# Point mutations in a minibinder against a pyridoxamine 5'-phosphate oxidase domain protein

The target is a bacterial pyridoxamine 5'-phosphate oxidase N-terminal domain-containing protein.

Target sequence: MTRDQVLEFVKAHPASFMATVDGGEPRVRAMHTALIEPVGLTFCTGVNKDVHRQLVANPSVELAYWDPKTGVQVRVRGEMEHLDDLDLKKRIVNDVFTFLQPVVEQFGYDVLSLFRLAKGTSIVWRAAQGAAPMEVAEF

Starting binder sequence: MSERQKLLVRLIRKKVKKYKKAKEEGDFNAEVILYYQVDFLLGLLKDISDDEDTEEIIEEVEKILSQ

The predicted pose of the binder on its target:
């Protein structure tokens, strides 16, 4: 898959499982991909979440995306950039995570933390191809 | 409960209903996204929890998410 094909796959399947590192140990959890854009994959989490602390300490990450209908898995690995961008937080809350609007009114935007995966490596597995080598490309 | 606690409980209950429906219908992406959204709100509620009623709601929701 090209970078644009990965972005289109993620737009169709924005639920990810994000692997992070915590003191040399693996951690994984579900993460919603908030923005899927040419600049990369942007995530919004809470500053009090373990994933925030983990990504600040070690930006190394792998994302897994899955289409159960076609049996296609796309993984993207790289390093997260921690973003300090109030306008971007506002855009995400207003356009994507609208359920957070009353939350930011009561708690402010400082409860939110933004991360972006701008580049890395994509790895594609297809159930239809069985044991064939995975497709590896630049993301 | 405080006004912030009441807000979070209201939002959590609304999202939990949608989460259960997505799970029942086998809508994988919706289920994962709604799990994330409930878990995020629950984290905020935990940060400000100061009474038994709030703690009981937290435990109930954690049980639902672990199923």
């Amino acid at each position: 898959m090209t970078r644009d094909q990965v972005l289109e796959f993620v737009k169709a399947h924005p639920a990810s499982f994000m692997a992070t590192v915590d003191g040399g140990e693996p951690r994984v959890r579900a993460m919603h991909t908030a923005l899927i854009e040419p600049v990369g994959l942007t995530f919004c989490t809470g500053v009090n979440k373990d994933v925030h602390r983990q990504l600040v300490a070690n930006p190394s990450v792998e994302l897994a995306y899955w289409d159960p209908k076609t049996g296609v898995q796309v993984r993207v690995r790289g390093e997260m950039e921690h973003l300090d961008d109030l306008d971007l937080k506002k855009r995400i809350v207003n356009d994507v995570f609208t359920f957070l609007q009353p939350v930011v009114e009561q708690f402010g935007y400082d409860v939110l933390s933004l991360f972006r995966l701008a580049k890395g490596t994509s790895i594609v597995w297809r159930a239809a191809q069985g044991a064939a080598p995975m497709e590896v490309a630049e993301f | 409960m405080s006004e912030r606690q009441k807000l979070l409980v209201r939002l959590i209950r609304k999202k939990v209903k949608k989460y259960k429906k997505a799970k029942e219908e086998g809508d994988f992406n919706a289920e994962v996204i709604l799990y994330y959204q409930v878990d995020f709100l629950l984290g905020l509620l935990k940060d400000i929890s100061d009474d038994e009623d709030t703690e009981e709601i937290i435990e109930e929701v954690e049980k639902i998410l672990s199923q």

All structures and outcomes described here are computed predictions, plausible but not verified by experiment.

1. The first mutant has alanine in place of Asp47, a residue on the binder's second helix that lies against the target's Asn48 and hydrogen-bonds to it. Predicted affinity is essentially unaltered, so the starting design remains the current lead. Alanine loses the hydrogen bond and only grazes Asn48, which suggests that this polar contact contributes little.

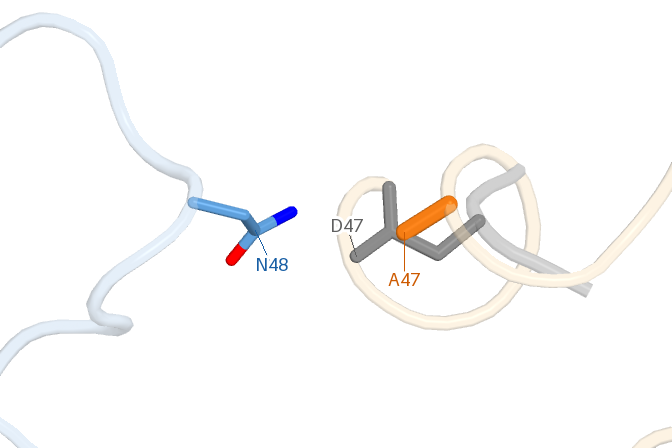
Alanine in place of Asp47 beside the target's Asn48, with the old side chain in gray, the new one in orange and the target in blue. Here and below, any dashes link polar atoms that lie close in one sampled model; the discussion ignores those that don't recur across predictions.

2. Isoleucine goes in place of Gln37, which rests against the target's Phe99 from the second helix. In the model, this renders the binder neither more nor less potent, and the mutation is not kept. Isoleucine still meets Phe99, but the binder's Leu11 loses the target's Pro102, and its Phe28 loses Trp66 and Pro68. Any benefit from a greasier neighbour for Phe99 may be offset by those losses.

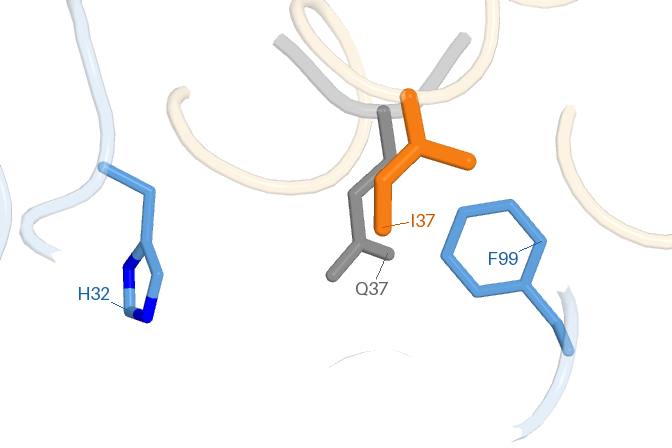
Isoleucine in place of Gln37, with the target's His32 and Phe99.

3. Glutamate in place of Asp47 lengthens the acidic side chain that hydrogen-bonds to the target's Asn48. When you put it into the binder, predicted affinity holds, and the current lead stays. Glutamate keeps both the contact and the bond, while the binder's Asn29 and Ile33 slip away from the target's His13 and Ala15, respectively. The extra reach seems to buy nothing.

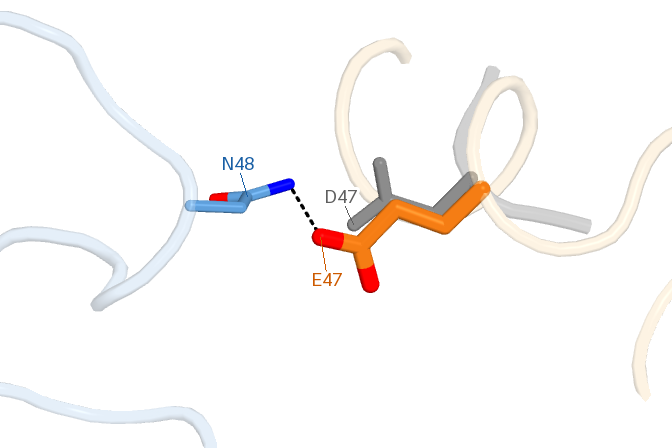
Glutamate in place of Asp47, next to the target's Asn48.

4. On the first helix, tyrosine goes in place of Arg4, which lies against the target's Gln106 and Phe107 and hydrogen-bonds to the Gln106 backbone. Against the current lead, this mutant is computed to be weaker, and it is dropped. Tyrosine touches both residues but lacks the bond. Elsewhere, the binder's Ile48 leaves Phe107, its Leu44 reaches Val103, and its Asp39 gains a backbone hydrogen bond with Lys49. A bulky ring may suit this spot less well than a flexible polar chain.

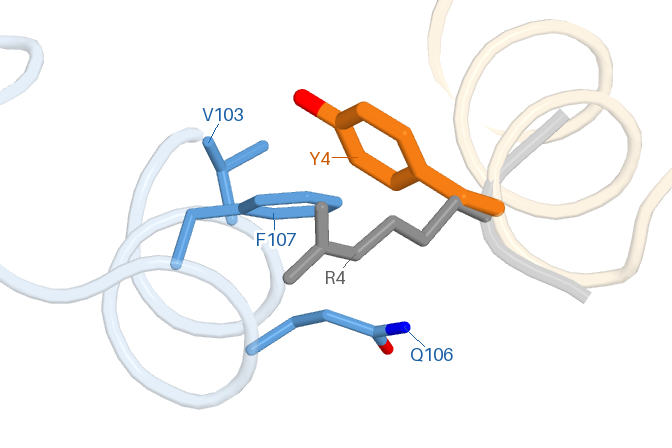
Tyrosine in place of Arg4, with the target's Val103, Gln106 and Phe107.

5. Threonine in place of Asp47 exchanges the hydrogen-bonding partner of the target's Asn48 for a neutral, branched residue. This variant is predicted to bind much like the current lead and is set aside. Threonine touches Asn48 without bonding to it, and the binder's Asn29 loses contact with the target's His13. Taken with alanine and glutamate, this implies that neither the charge nor the bond matters much here.

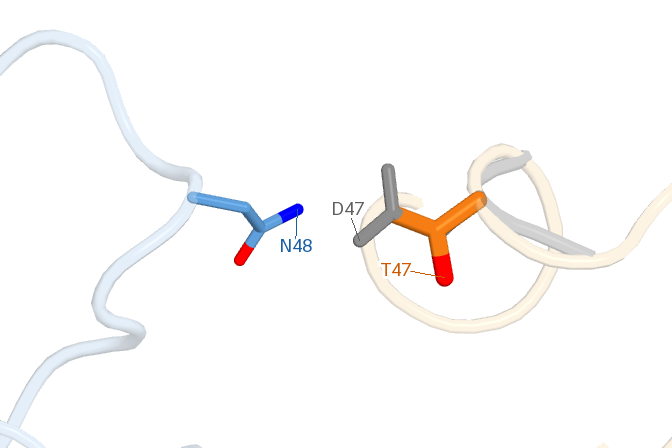
Threonine in place of Asp47, beside the target's Asn48.

6. Serine in place of Arg4 shortens the side chain that contacts the target's Phe107 and bonds to the Gln106 backbone. Modelled affinity is about unaltered, so arginine stays. Serine still touches both residues and makes its own hydrogen bond to Gln106, although the binder's Ile48 loses Phe107. Tyrosine lost that contact too, so its penalty probably has another source, and neither length nor positive charge looks essential at position 4.

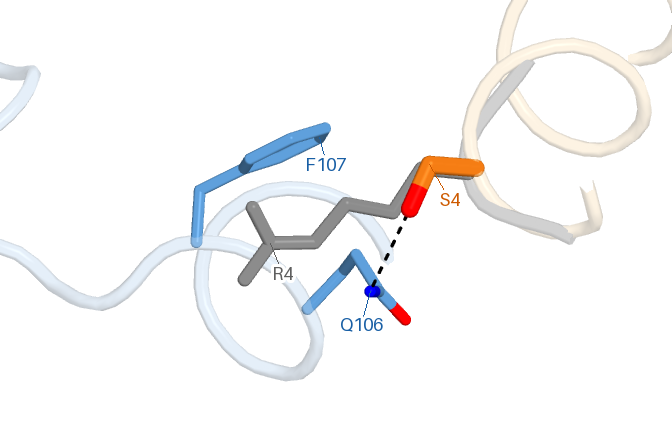
Serine in place of Arg4, with the target's Gln106 and Phe107.

7. Leucine goes in place of Phe40, a second-helix residue whose ring sits among the target's Thr45, Gly46, Leu100 and Leu112. The mutation is predicted to render the binder more potent, and this mutant becomes the current lead. Leucine retains only Thr45 and Leu100, but the binder's Leu44, a turn along the helix, now meets the target's Val111. The smaller hydrophobic side chain may let the helix settle more comfortably against the surface.

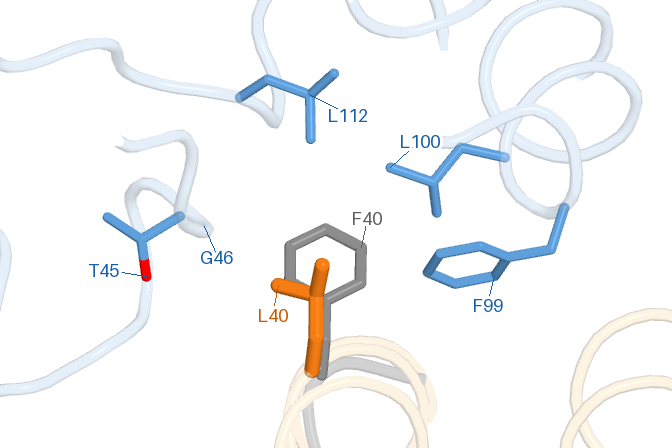
Leucine in place of Phe40, among the target's Thr45, Gly46, Phe99, Leu100 and Leu112.

8. Lysine in place of Arg4 keeps a positive charge where arginine contacts the target's Gln106 and Phe107 and bonds to the backbone. When you put it in, computed affinity holds, and the current lead is unchanged. Lysine lies against both residues with no hydrogen bond. That bond therefore seems dispensable, at least while the side chain remains strongly polar.

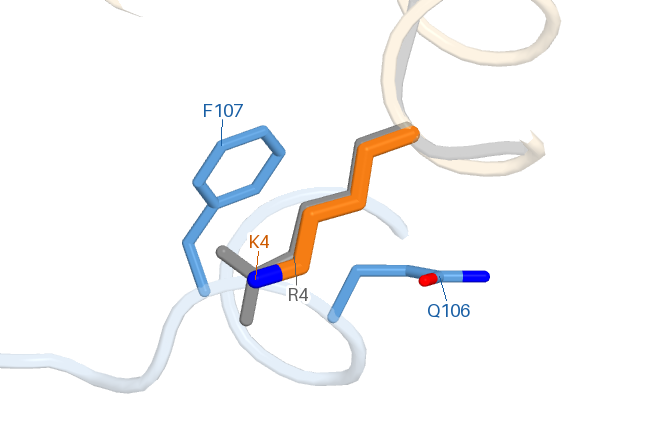
Lysine in place of Arg4, with the target's Gln106 and Phe107.

9. Phenylalanine goes in place of Leu8, which leans on the target's Phe107 from the first helix. Compared with the current lead, predicted binding is far weaker, and leucine is retained. The ring keeps Phe107 and also reaches the target's Val103, so the contacts alone do not explain the drop. One possibility is that it is too bulky for the space between the binder and this target helix.

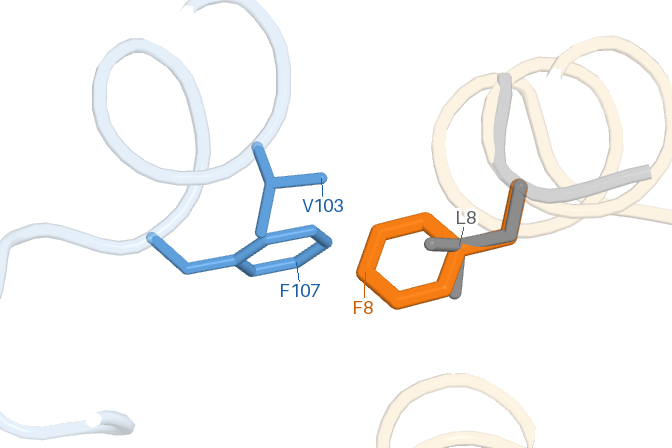
Phenylalanine in place of Leu8, with the target's Val103 and Phe107.

10. Isoleucine in place of Leu41 moves the branch point of a second-helix side chain that touches the target's Phe99. This variant is expected to be a weaker binder than the current lead and is not carried forward. The Phe99 contact survives, leaving no obvious cause. Branching next to the backbone may fit less well here, and it is generally less favourable in a helix.

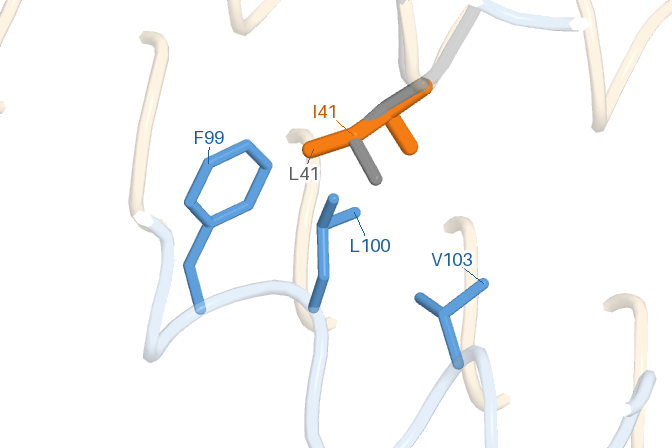
Isoleucine in place of Leu41, with the target's Phe99, Leu100 and Val103.

11. Methionine in place of Arg4 sets a long, uncharged chain where arginine meets the target's Gln106 and Phe107. Predicted affinity is compromised, and the mutation is discarded. Like lysine, methionine keeps both contacts and lacks the backbone hydrogen bond, so contacts cannot separate the two. Since serine and lysine are tolerated while tyrosine and methionine are not, the position probably prefers a hydrophilic residue.

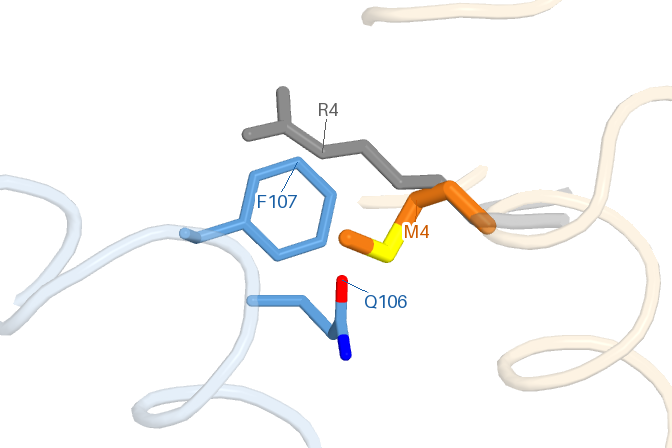
Methionine in place of Arg4, with the target's Gln106 and Phe107.

12. Histidine goes in place of Leu11, the first-helix residue that sits against the target's Pro102. In the model, this renders the binder much less potent, and the current lead stands. Histidine still touches Pro102, but the binder's Arg4 loses its bond to the target's Gln106 backbone. Lysine at position 4 did without that bond, so the likelier cost is a polar ring against the nonpolar face of proline.

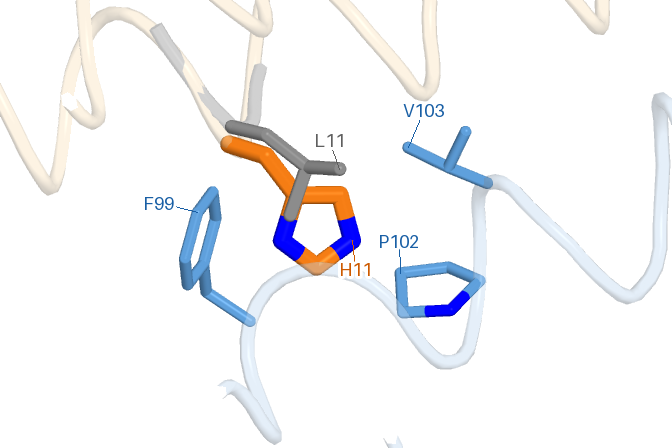
Histidine in place of Leu11, with the target's Phe99, Pro102 and Val103.

13. Glutamine goes in place of Asn29, early in the second helix. In the current lead, this asparagine touches the target's His13 and Ala15, hydrogen-bonding to His13 and to the Ala15 backbone. When you put glutamine in, predicted affinity rises, and the mutant takes over as the current lead, with Leu40 retained. Both contacts and the backbone bond persist, while the His13 bond goes. No new contact explains the gain, though the longer amide may reach the backbone with less strain.

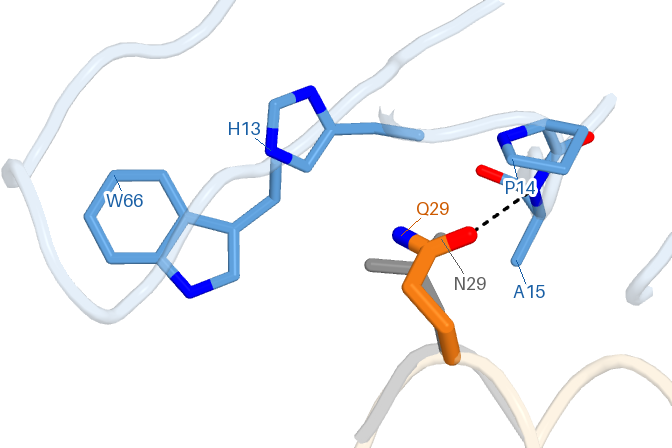
Glutamine in place of Asn29, with the target's His13, Pro14, Ala15 and Trp66.

14. Phenylalanine in place of Tyr36 removes the hydroxyl from a second-helix residue that nestles against the target's Met31, His32 and Phe97 and hydrogen-bonds to the Cys44 backbone. Against the current lead, it is computed to be stronger, and Phe36 is carried forward with Gln29 and Leu40. The ring keeps its neighbours and gives up the bond. In this largely nonpolar pocket, the bond may not have repaid the cost of stripping water from the hydroxyl.

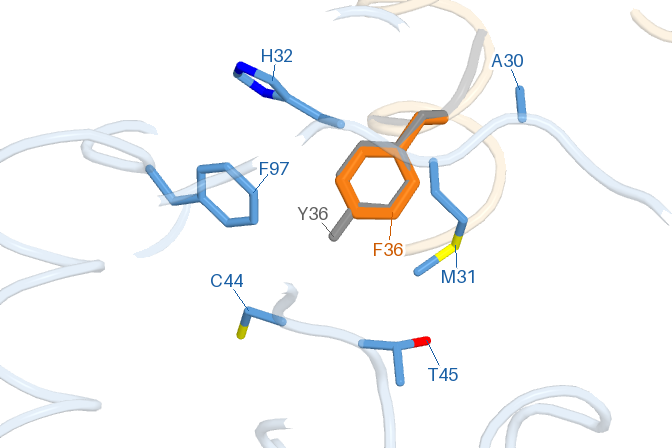
Phenylalanine in place of Tyr36, among the target's Ala30, Met31, His32, Cys44, Thr45 and Phe97.

15. Arginine in place of Leu11 brings a charge to the position facing the target's Pro102. This variant is predicted to be a weaker binder than the current lead, so leucine stays. Arginine keeps Pro102 and adds a hydrogen bond to the target's Phe99 backbone, while the binder's Leu8 gains Val103. As with histidine, a polar residue seems a poor substitute for leucine here, even with added contacts.

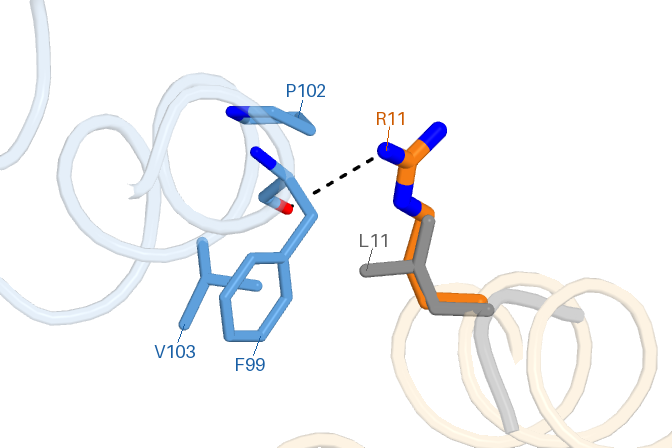
Arginine in place of Leu11, with the target's Phe99, Pro102 and Val103.

16. Tyrosine goes in place of Phe28, which contacts the target's Phe17, Trp66 and Pro68 from the start of the second helix. Modelled affinity is effectively unaltered, and the mutation is not adopted. Tyrosine stays against Trp66 and Pro68 but loses Phe17. This patch apparently accommodates either ring and gains nothing from the hydroxyl.

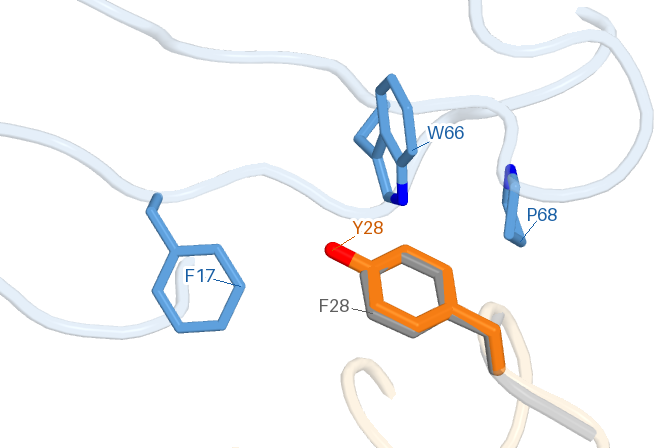
Tyrosine in place of Phe28, with the target's Phe17, Trp66 and Pro68.

17. Asparagine in place of Gln37 shortens the amide side chain beside the target's Phe99. It is predicted to leave the binder neither more nor less potent, and glutamine is kept. Asparagine maintains the Phe99 contact, as isoleucine did, which suggests that this position is fairly indifferent to polarity and exact shape.

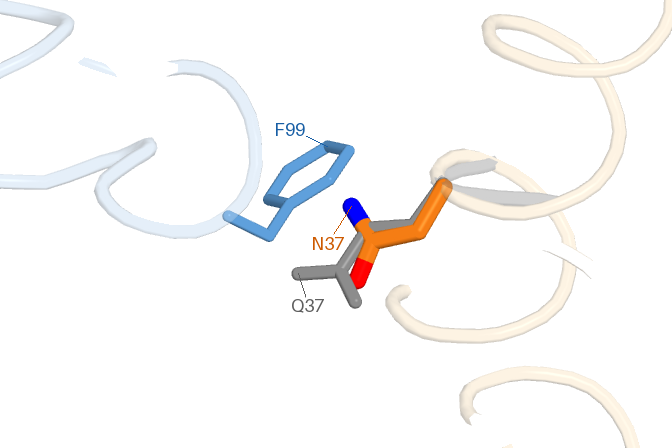
Asparagine in place of Gln37, beside the target's Phe99.

The best design overall has glutamine in place of Asn29, phenylalanine in place of Tyr36 and leucine in place of Phe40. It is predicted to bind far better than the starting design, and its interface is modelled with confidence.

Final binder sequence: MSERQKLLVRLIRKKVKKYKKAKEEGDFQAEVILYFQVDLLLGLLKDISDDEDTEEIIEEVEKILSQ

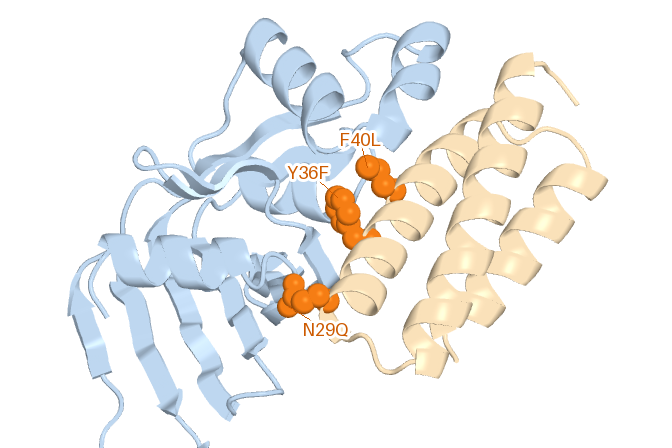
The whole final complex, with the target in pale blue, the binder in pale orange and the side chains that differ from the start as orange spheres.

Against this target, the predictions favour a closely fitted hydrophobic face on two helices. On the binder's second helix, that means phenylalanine at 36 against the target's Met31, His32 and Phe97, leucine at 40 against Thr45 and Leu100, and leucine at 41 against Phe99. Glutamine at 29 supplies a polar link to the target's Ala15 backbone. On the first helix, leucines at 8 and 11 suit the target's Phe107 and Pro102, and position 4 does best with a hydrophilic residue such as arginine, lysine or serine.

Binder positions 37 and 47 tolerate every replacement tried, and 28 accepts phenylalanine or tyrosine. Other contacts, including the salt bridge from the binder's Asp39 to the target's Lys49, remain in the final model but are untested.

The predictions argue most strongly against phenylalanine at 8 and histidine at 11. They also disfavour arginine at 11, isoleucine at 41, and tyrosine or methionine at 4. Extra contacts and hydrogen bonds are an unreliable guide on this surface, where the size, shape and polarity of each side chain appear to matter more.